The target was a ubiquitin Mut7-C domain-containing protein from Pseudomonadota.

Target sequence: MKITFKLFAGLSEFLPAGAVRNAITLEVPESCSLNDLIDQHRIPRDQVHLVLINGTSRQESERDDPILNGGDAVAMWPPVAGG

Starting antibody Fv, with each chain numbered sequentially: VH: QVQLVQSGAEVKKPGSSVKVSCKASGGTFSTYLIHWVRQAPGQGLEWMGIIFVEADETYYNQRFKGRVTITADESTSTAYMELSSLRSEDTAVYYCARNILSGRYSFYYDVWGQGTLVTVSS VL: DIVMTQTPLSLSVTPGQPASISCRSSQSLVDSYGYNYLHWYLQKPGQSPQLLIYEASNRASGVPDRFSGSGSGTDFTLKISRVEAEDVGVYYCMQGIILPSTFGQGTKLEIK

Here is the predicted structure of the unmutated complex.
């Protein structure tokens, strides 16, 4: 299935070659999870804080669940410095 | 100090569109998350959508079914919300509100615009 | 969407007396680090909403210390230790853990 994968702020360094404006289209297995995407791109899991699927926030507890569908847009942001 | 100043009240006919502006001053606009929230007369608050200004990334409440468009112009420090195919039920005060991230992705609004009344009547 | 339920919806208070407003969420608002993404706003008559309390218990800048927030997970409380005339308006809780952000129905506070 095809998905749009977007990485913002400091996470943009983990995008593979061919990404345009923080986004790349990926072909992934139907069983692919959010954590599979994170691990596949060698992103430390603790560096992924906000995850949106088609604009809906998903909590960390859902990251191993089979919640991705073909045509989905997945966006990820790191923890914000400061506080 | 940060301020959000909105455009003036509008009277619209059903089926038309409205575009409300929200000009920011006193800070670094590119770092803002700008939310849009509306309030029908005598009613509560309803979240409409958000723009991550620096990322130019927008997300919308699906209740509006693609009728809402949020944009930002960094050169003028102004965010915009356009609501199309207006209905009488869209009569409300429309607010822009700033969310700035500090430490975590907590969506809360520390600065609000003064509100823009949009009246939809035939 | 996370449903936010406020009680009571209306509150009439004698000046100088305490007030308490409850907010309950349909899903947990606490993260693995113990932060609660529950926020309180006051909308005074004829004004925009203003932030009172962020992340359950932190007062926003300029908010008097008679306002306090508490709670965790799904149950939250806003307290006013001694209500003043300037405190009249509608109080809203809001969750900011996921999009779309959602508000409680509001609690109208009036002076008796």
């Amino acid at each position: 299935m095809k998905i749009t994968f977007k990485l913002f702020a400091g996470l943009s360094e983990f995008l593979p070659a061919g990404a345009v404006r923080n986004a790349i289209t990926l072909e992934v297995p139907e069983s692919c999870s959010l954590n599979d995407l994170i691990d596949q791109h060698r992103i430390p899991r603790d560096q992924v804080h906000l995850v949106l699927i088609n604009g809906t926030s998903r909590q960390e507890s859902e990251r191993d669940d089979p919640i991705l569908n073909g045509g989905d847009a997945v966006a990820m942001w790191p923890p914000v410095a400061g506080g | 100090q940060v301020q959000l100043v909105q455009s003036g009240a509008e009277v619209k006919k059903p089926g038309s569109s409205v575009k409300v502006s929200c000009k920011a001053s006193g800070g670094t606009f590119s770092t803002y998350l700008i939310h849009w929230v509306r309030q029908a007369p005598g009613q509560g608050l309803e979240w409409m959508g958000i723009i991550f200004v620096e990322a130019d990334e927008t997300y919308y409440n699906q209740r509006f079914k693609g009728r809402v468009t949020i944009t930002a112009d960094e050169s003028t420090s102004t965010a915009y919300m356009e609501l199309s195919s207006l209905r009488s039920e869209d009569t409300a005060v429309y607010y822009c509100a700033r969310n700035i991230l500090s430490g975590r992705y907590s969506f809360y609004y520390d600065v609000w615009g003064q509100g823009t009344l949009v009246t939809v009547s035939s | 969407d996370i449903v936010m339920t406020q009680t009571p919806l209306s509150l009439s208070v004698t000046p100088g007396q305490p007030a308490s407003i409850s907010c309950r969420s349909s899903q947990s608002l606490v993260d693995s680090y113990g932060y609660n993404y529950l926020h309180w706003y006051l909308q005074k008559p004829g004004q925009s909403p203003q932030l009172l309390i962020y992340e359950a218990s932190n007062r926003a800048s300029g908010v008097p210390d008679r306002f306090s927030g508490s709670g965790s997970g799904t149950d939250f409380t806003l307290k006013i230790s001694r209500v003043e005339a300037e405190d009249v308006g509608v109080y809203y809780c809001m969750q900011g853990i996921i999009l779309p952000s959602t508000f409680g129905q509001g609690t109208k506070l009036e002076i008796k």

Every structure and binding outcome described here was predicted by computation, and none was measured.

Round 1 made the replacement S102E in VH CDR-H3, where the serine only grazed target Val80. With S102E, predicted binding came out about equal to that of the starting design, which remained the incumbent. The glutamate brushed target Gly83, and the backbone hydrogen bond from VL Leu99 to target Ser57 was lost. The new charge apparently found no partner.

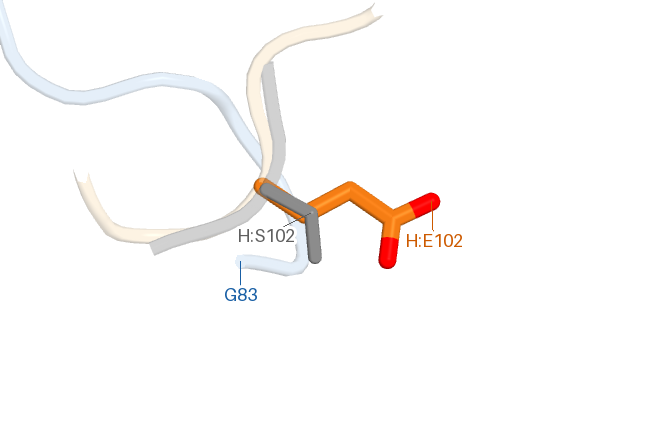
VH S102E near target Gly83, with the old side chain in gray, the new one in orange and the target in blue. Here and below, any dashes link polar atoms that lie close in one sampled model; only those that persist from model to model count as bonds in the text.

Round 2 paired Y37M in VL CDR-L1 with P100Q in CDR-L3. Neither old residue kept a steady contact with the target. The model indicated that the pair greatly strengthened the interface, and this design became the incumbent. The new residues made no lasting contact either, but VL Tyr33 now packed against target His49 and hydrogen-bonded to it, while VL Leu99 lost its backbone bond to target Ser57. The benefit was probably indirect, through a resettling of the VL loops, and could not be assigned to either replacement alone.

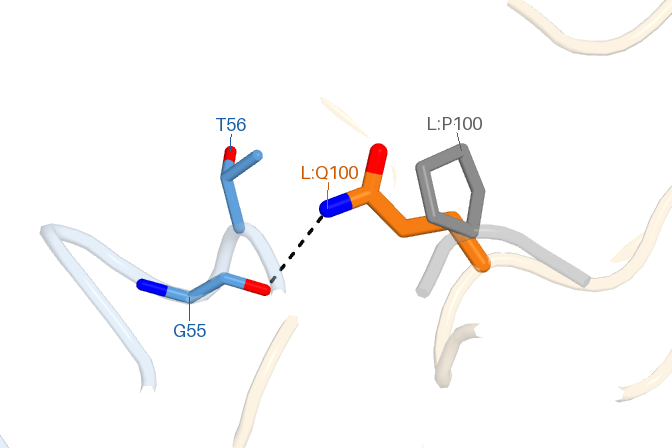
VL P100Q, shown with target Gly55 and Thr56.

Round 3 combined L101G and G103R in VH CDR-H3. Leu101 had packed against target Val80, and Gly103 had skimmed target Val80 and Ala81. Under these replacements, predicted binding was worse, and the incumbent stayed. The arginine made a backbone hydrogen bond to target His49, but the new glycine hardly reached target Val80. Lost hydrophobic packing may have outweighed that bond, although moving a glycine also changes how a loop can bend.

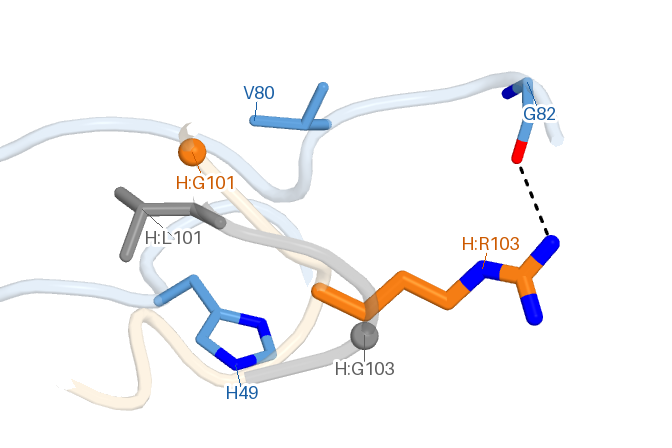
VH L101G and G103R, with target His49, Val80 and Gly82.

Round 4 tried F107V in VH CDR-H3 and Y33H in VL CDR-L1. The phenylalanine had rested on target Leu50, and the tyrosine had packed and hydrogen-bonded with target His49. Modelled binding deteriorated sharply versus the incumbent, and the pair was dropped. VL His33 bonded to target Glu60 instead, and the smaller valine held no steady contact. VH Leu101 and Tyr105 gained contacts with target His49, but Tyr105 let go of target Trp77, Pro78 and Val80. One or both old rings probably helped hold CDR-H3 in place.

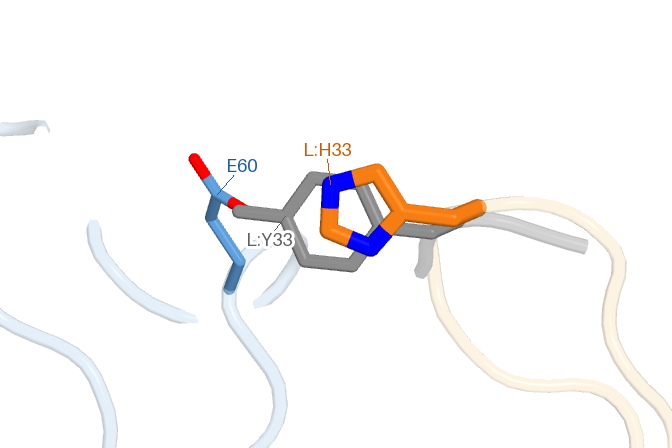
VL Y33H beside target Glu60.

Round 5 made E57D in VH CDR-H2. The glutamate had formed a salt bridge with target Lys6 and lain against target Phe8 and Trp77. The variant was predicted to be a far poorer binder than the incumbent and was discarded. It could not be placed reliably on the target, so its contacts were unknown. Aspartate keeps the charge but is one methylene shorter, which suggested that reach and packing mattered here.

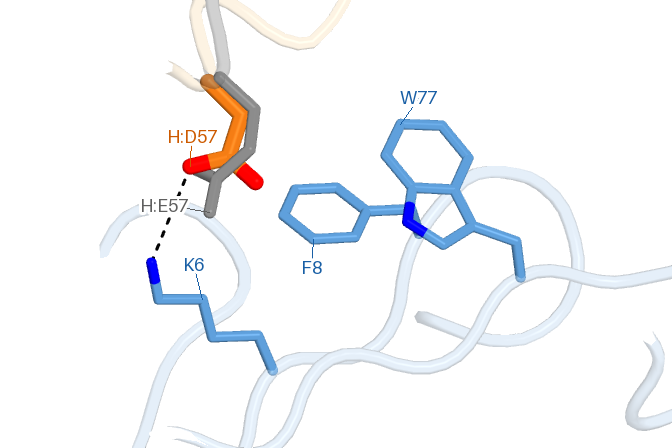
VH E57D, with target Lys6, Phe8 and Trp77.

Round 6 joined VH Y105L to VL Y33W. Tyr105, in CDR-H3, had packed against target His49, Leu50, Trp77 and Val80 and hydrogen-bonded to the target's Pro78 backbone, while Tyr33 had engaged target His49. With both replacements, computed binding came out far weaker than for the incumbent, which was kept. No dependable pose emerged. Leucine lacks tyrosine's ring and hydroxyl, and tryptophan needs more room, so either change could have been responsible.

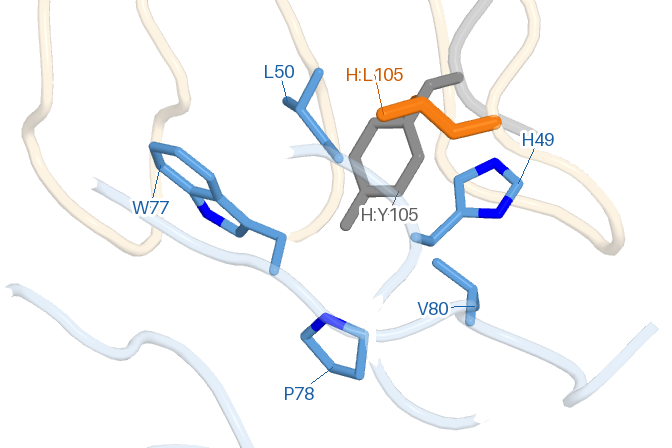
VH Y105L, with target His49, Leu50, Trp77, Pro78 and Val80.

Round 7 combined VH E57N with VL Q100T. The glutamate had contacted target Lys6, Phe8 and Trp77, whereas the glutamine had no regular partner on the target. According to the model, the pair severely weakened the interface, and neither was retained. The binding orientation was uncertain. Asparagine gives up both charge and length, making it the likelier cause, though Q100T was not tested separately.

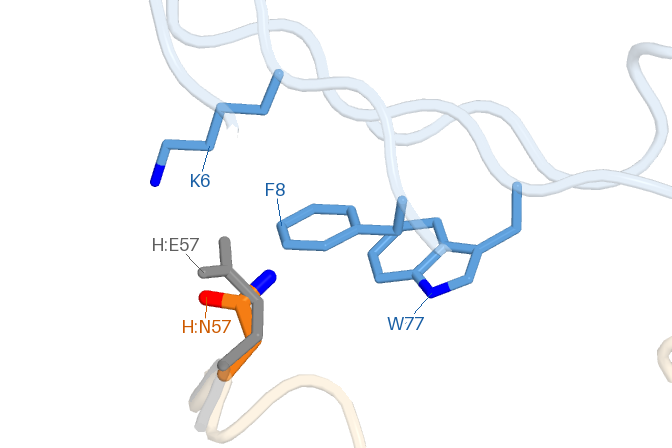
VH E57N, with target Lys6, Phe8 and Trp77.

Round 8 applied VH S102E to the incumbent from round 2, in which the serine lightly touched target Val80 and Gly83. Under S102E, predicted binding was better, and the variant became the incumbent. The glutamate merely grazed target Val80, so the contacts did not explain the gain. The same replacement had been about neutral in round 1, a hint that its value depended on the rest of the Fv.

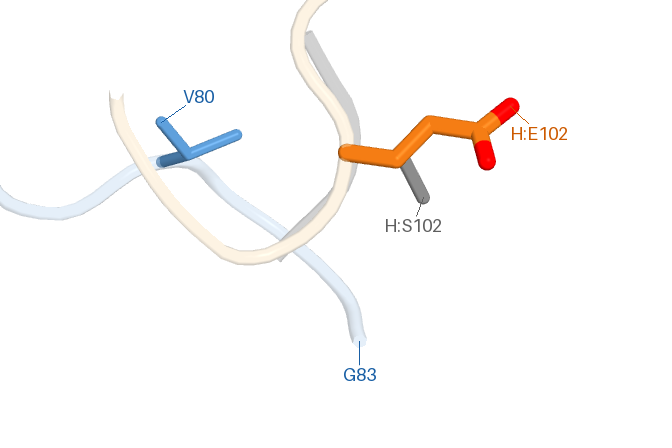
VH S102E, with target Val80 and Gly83.

Round 9 made E57Q and Y105V in VH, changing the salt-bridge partner of target Lys6 and the ring that spanned target His49, Leu50, Trp77 and Val80. Predicted binding fell steeply versus the incumbent, and both were dropped. The model offered no trustworthy arrangement of the complex. Glutamine keeps glutamate's length without its charge, and valine covers much less surface than tyrosine; either loss may have been decisive.

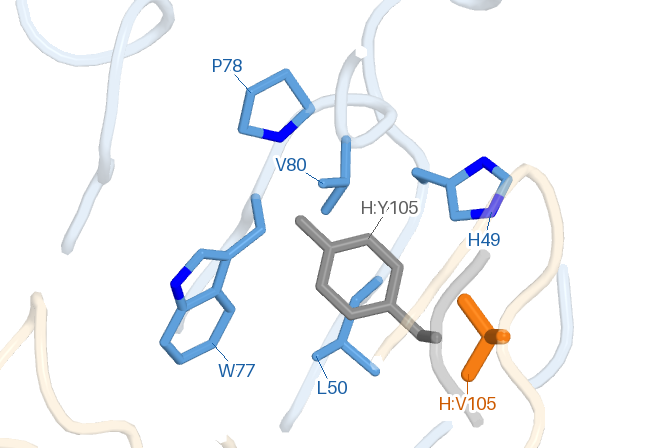
VH Y105V, with target His49, Leu50, Trp77, Pro78 and Val80.

Round 10 put E57L and Y59F into VH CDR-H2. Glu57 had met target Lys6, Phe8 and Trp77, and Tyr59 had lain against target Leu52, Gly55 and Trp77. The result was expected to bind far more poorly than the incumbent and was set aside. Its placement was too doubtful to read contacts from. Phenylalanine preserves the ring, whereas leucine cannot pair with lysine, so suspicion fell mainly on E57L without clearing Y59F.

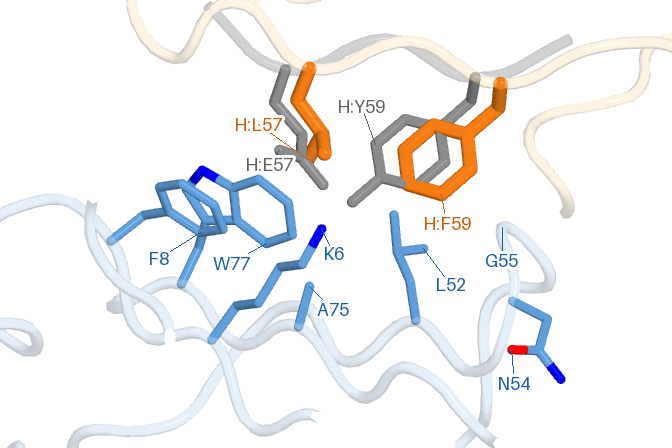
VH E57L and Y59F, with target Lys6, Phe8, Leu52, Gly55 and Trp77 among the residues drawn.

Round 11 introduced G103K in VH CDR-H3, where the glycine had faint contact with target Val80 and Gly82. With G103K, predicted binding came out about equal to the incumbent's, and the glycine stayed. The lysine only brushed target Val80. This position seemed to lie at the rim of the interface, with room for a long side chain but little for it to grip.

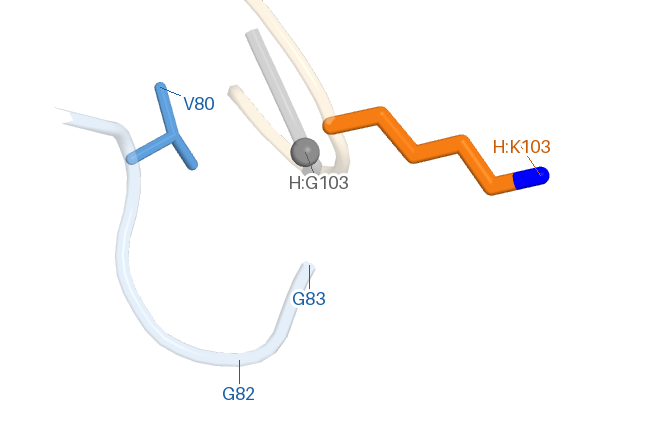
VH G103K, with target Val80, Gly82 and Gly83.

Round 12 paired VH Y59S with I98A in VL CDR-L3. The tyrosine had covered target Leu52, Gly55 and Trp77, and the isoleucine had leaned on target Ser57. The model showed a much weakened interface, so the incumbent stood. The serine hydrogen-bonded to the backbone of target Gly55, the alanine had no stable contact, and the Fv shifted. VH Glu57 picked up target Ala75, but VH Leu101, Tyr105 and Phe107 came away from target Val80, Trp77 and Leu50, respectively. Trimming these side chains probably removed support for the whole pose.

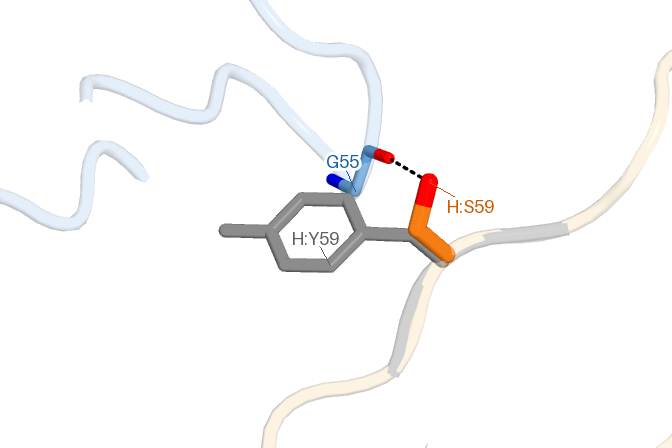
VH Y59S beside target Gly55.

Round 13 made I97L and I98D in VL CDR-L3. Ile97 had just reached target Ser57, and Ile98 had packed against it. Under the pair, computed binding was better, giving a new incumbent. VL Asp98 hydrogen-bonded to both the side chain and the backbone of target Ser57, while VL Leu97 skimmed target Ser57 and Gln59. Backbone hydrogen bonds also formed from VL Leu99 to target Ser57 and from VL Ser32 to target Gln59. A carboxylate plausibly suited this polar loop better than a hydrocarbon did, though neither replacement was isolated.

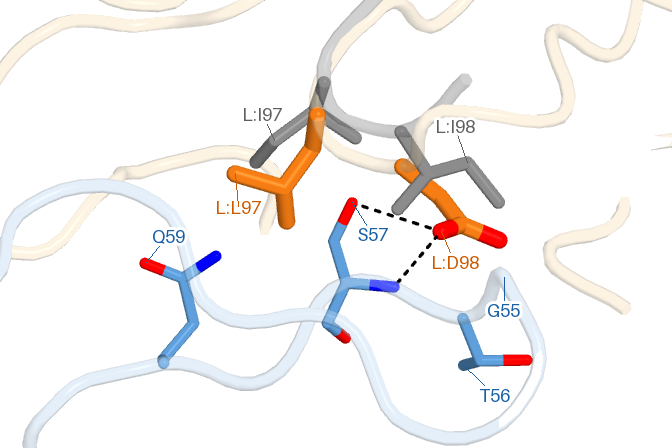
VL I97L and I98D, with target Gly55, Thr56, Ser57 and Gln59.

Round 14 tried Y33R in VL CDR-L1, where the tyrosine packed against target His49. Predicted binding held roughly steady versus the incumbent, and the tyrosine was retained. The arginine kept that packing, hydrogen-bonded to the same histidine and formed a salt bridge with target Glu60. The cost of ordering and desolvating a flexible, charged side chain may have cancelled the added interactions.

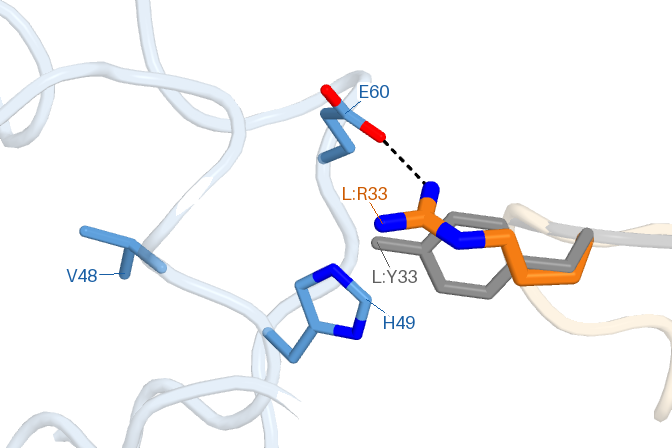
VL Y33R, with target Val48, His49 and Glu60.

Round 15 combined F52L in VH CDR-H2 with L99F in VL CDR-L3. Phe52 had sat on target Leu50 and Trp77; Leu99 had packed against target Leu52 and made a backbone bond to target Ser57. The prediction was for a far poorer binder than the incumbent, and the pair was rejected. VL Phe99 reached target Leu50, Leu52 and Trp77 but lost the backbone bond, and VH Leu52 kept only target Trp77. VH Glu57 left target Trp77, VH Phe107 left target Leu50, and VL Ser32 lost its backbone bond to target Gln59. A ring supplied from VL apparently could not stand in for the one removed from VH, and may have crowded its neighbours.

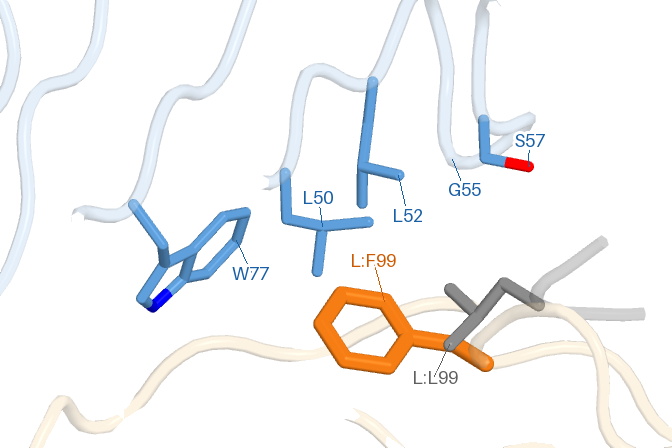
VL L99F, with target Leu50, Leu52, Gly55, Ser57 and Trp77.

Round 16 made E57D and L101I in VH. The glutamate had engaged target Lys6, Phe8 and Trp77, and the leucine had rested on target Val80. With these replacements, modelled binding came out far weaker than for the incumbent, which stayed. The aspartate kept the salt bridge to target Lys6 and the packing on Phe8 but missed Trp77, and the isoleucine made no consistent contact. Together with round 5, this suggested that the salt bridge alone was not enough, although isoleucine's different branching may also have hurt.

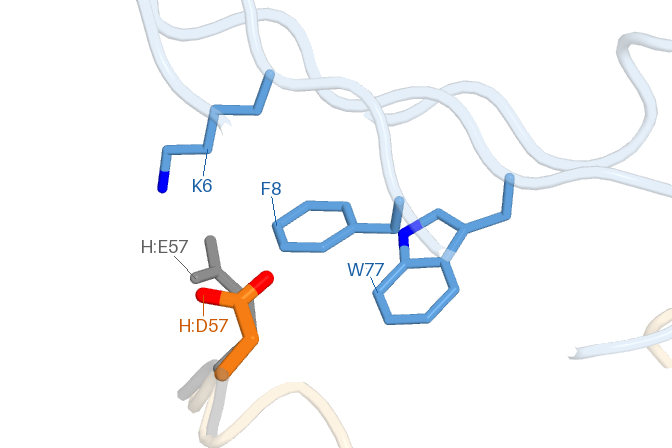
VH E57D, shown with target Lys6, Phe8 and Trp77.

Round 17 made Y105G in VH, at the ring that lay across target His49, Leu50, Trp77 and Val80 and bonded to the target's Pro78 backbone. In the model, Y105G greatly weakened the interface, and it was not kept. VH Gly105 and Arg104 formed backbone hydrogen bonds to target His49, but the tyrosine's contacts vanished, and VL Ser32 lost hydrogen bonds to target Gln59 and the Glu60 backbone. This lone replacement pointed to the tyrosine as an anchor, though glycine's flexibility may have added to the loss.

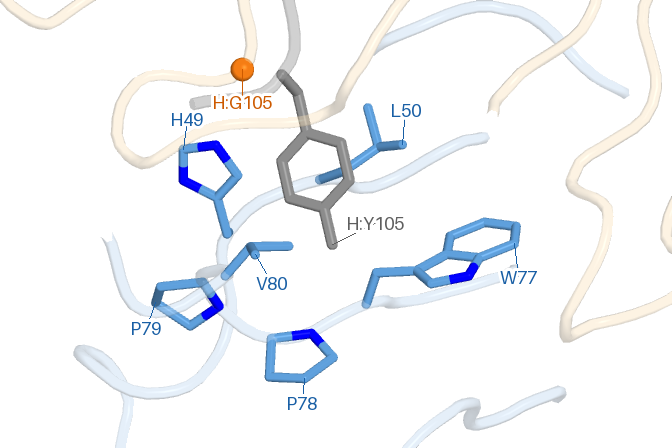
VH Y105G, with target His49, Leu50, Trp77, Pro78, Pro79 and Val80.

Round 18 combined F52L and Y105K in VH. Both rings had packed against target Leu50 and Trp77, with the tyrosine also reaching target His49, Pro78 and Val80. The variant was predicted to be a much poorer binder than the incumbent and was discarded. No credible pose was found. Removing both aromatics probably left the target's hydrophobic patch poorly covered, and lysine would be costly to bury there.

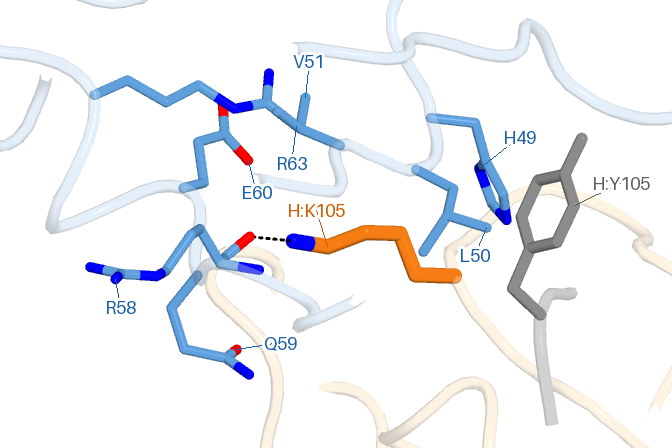
VH Y105K, with target His49, Leu50, Val51, Arg58, Gln59, Glu60 and Arg63.

The best design overall was the incumbent from round 13, carrying VH S102E and VL Y37M, I97L, I98D and P100Q. It was predicted to bind far better than the start, with a confidently modelled interface.

Final sequence: VH: QVQLVQSGAEVKKPGSSVKVSCKASGGTFSTYLIHWVRQAPGQGLEWMGIIFVEADETYYNQRFKGRVTITADESTSTAYMELSSLRSEDTAVYYCARNILEGRYSFYYDVWGQGTLVTVSS VL: DIVMTQTPLSLSVTPGQPASISCRSSQSLVDSYGYNMLHWYLQKPGQSPQLLIYEASNRASGVPDRFSGSGSGTDFTLKISRVEAEDVGVYYCMQGLDLQSTFGQGTKLEIK

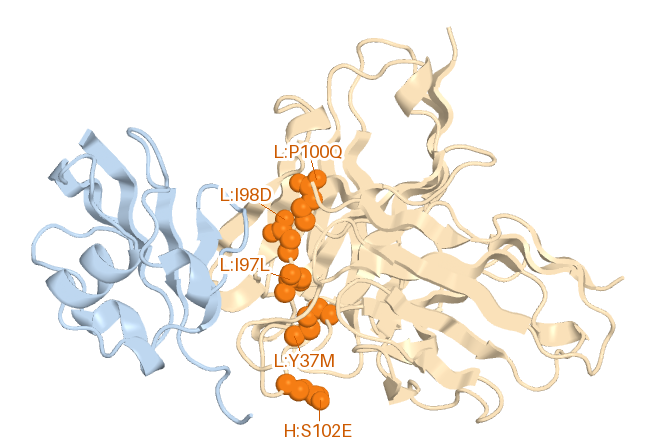
The final complex, with the target in pale blue, the binder in pale orange and the side chains that differ from the start as orange spheres.

The predictions favored an aromatic core of VH Phe52, Tyr59, Tyr105 and Phe107 over the target's strand residues Leu50, Leu52 and Trp77, with VH Leu101 against target Val80. Of these binder residues, only Tyr105 was changed alone, so the case for the others rested on paired replacements. At VH 57 they favored glutamate, apparently for its ability to pair with target Lys6 while reaching Phe8 and Trp77.

The predicted gains came from around that core. They favored VL Asp98, alongside Leu97, as a hydrogen-bond partner for target Ser57, and, for less evident reasons, VH Glu102 and the VL pair Met37 and Gln100. Tyrosine or arginine at VL 33 served about equally against target His49, and VH 103 tolerated lysine. The predictions argued against shortening or neutralizing VH Glu57, trading the core rings for smaller or charged side chains, and assuming that added contacts would by themselves make a better binder.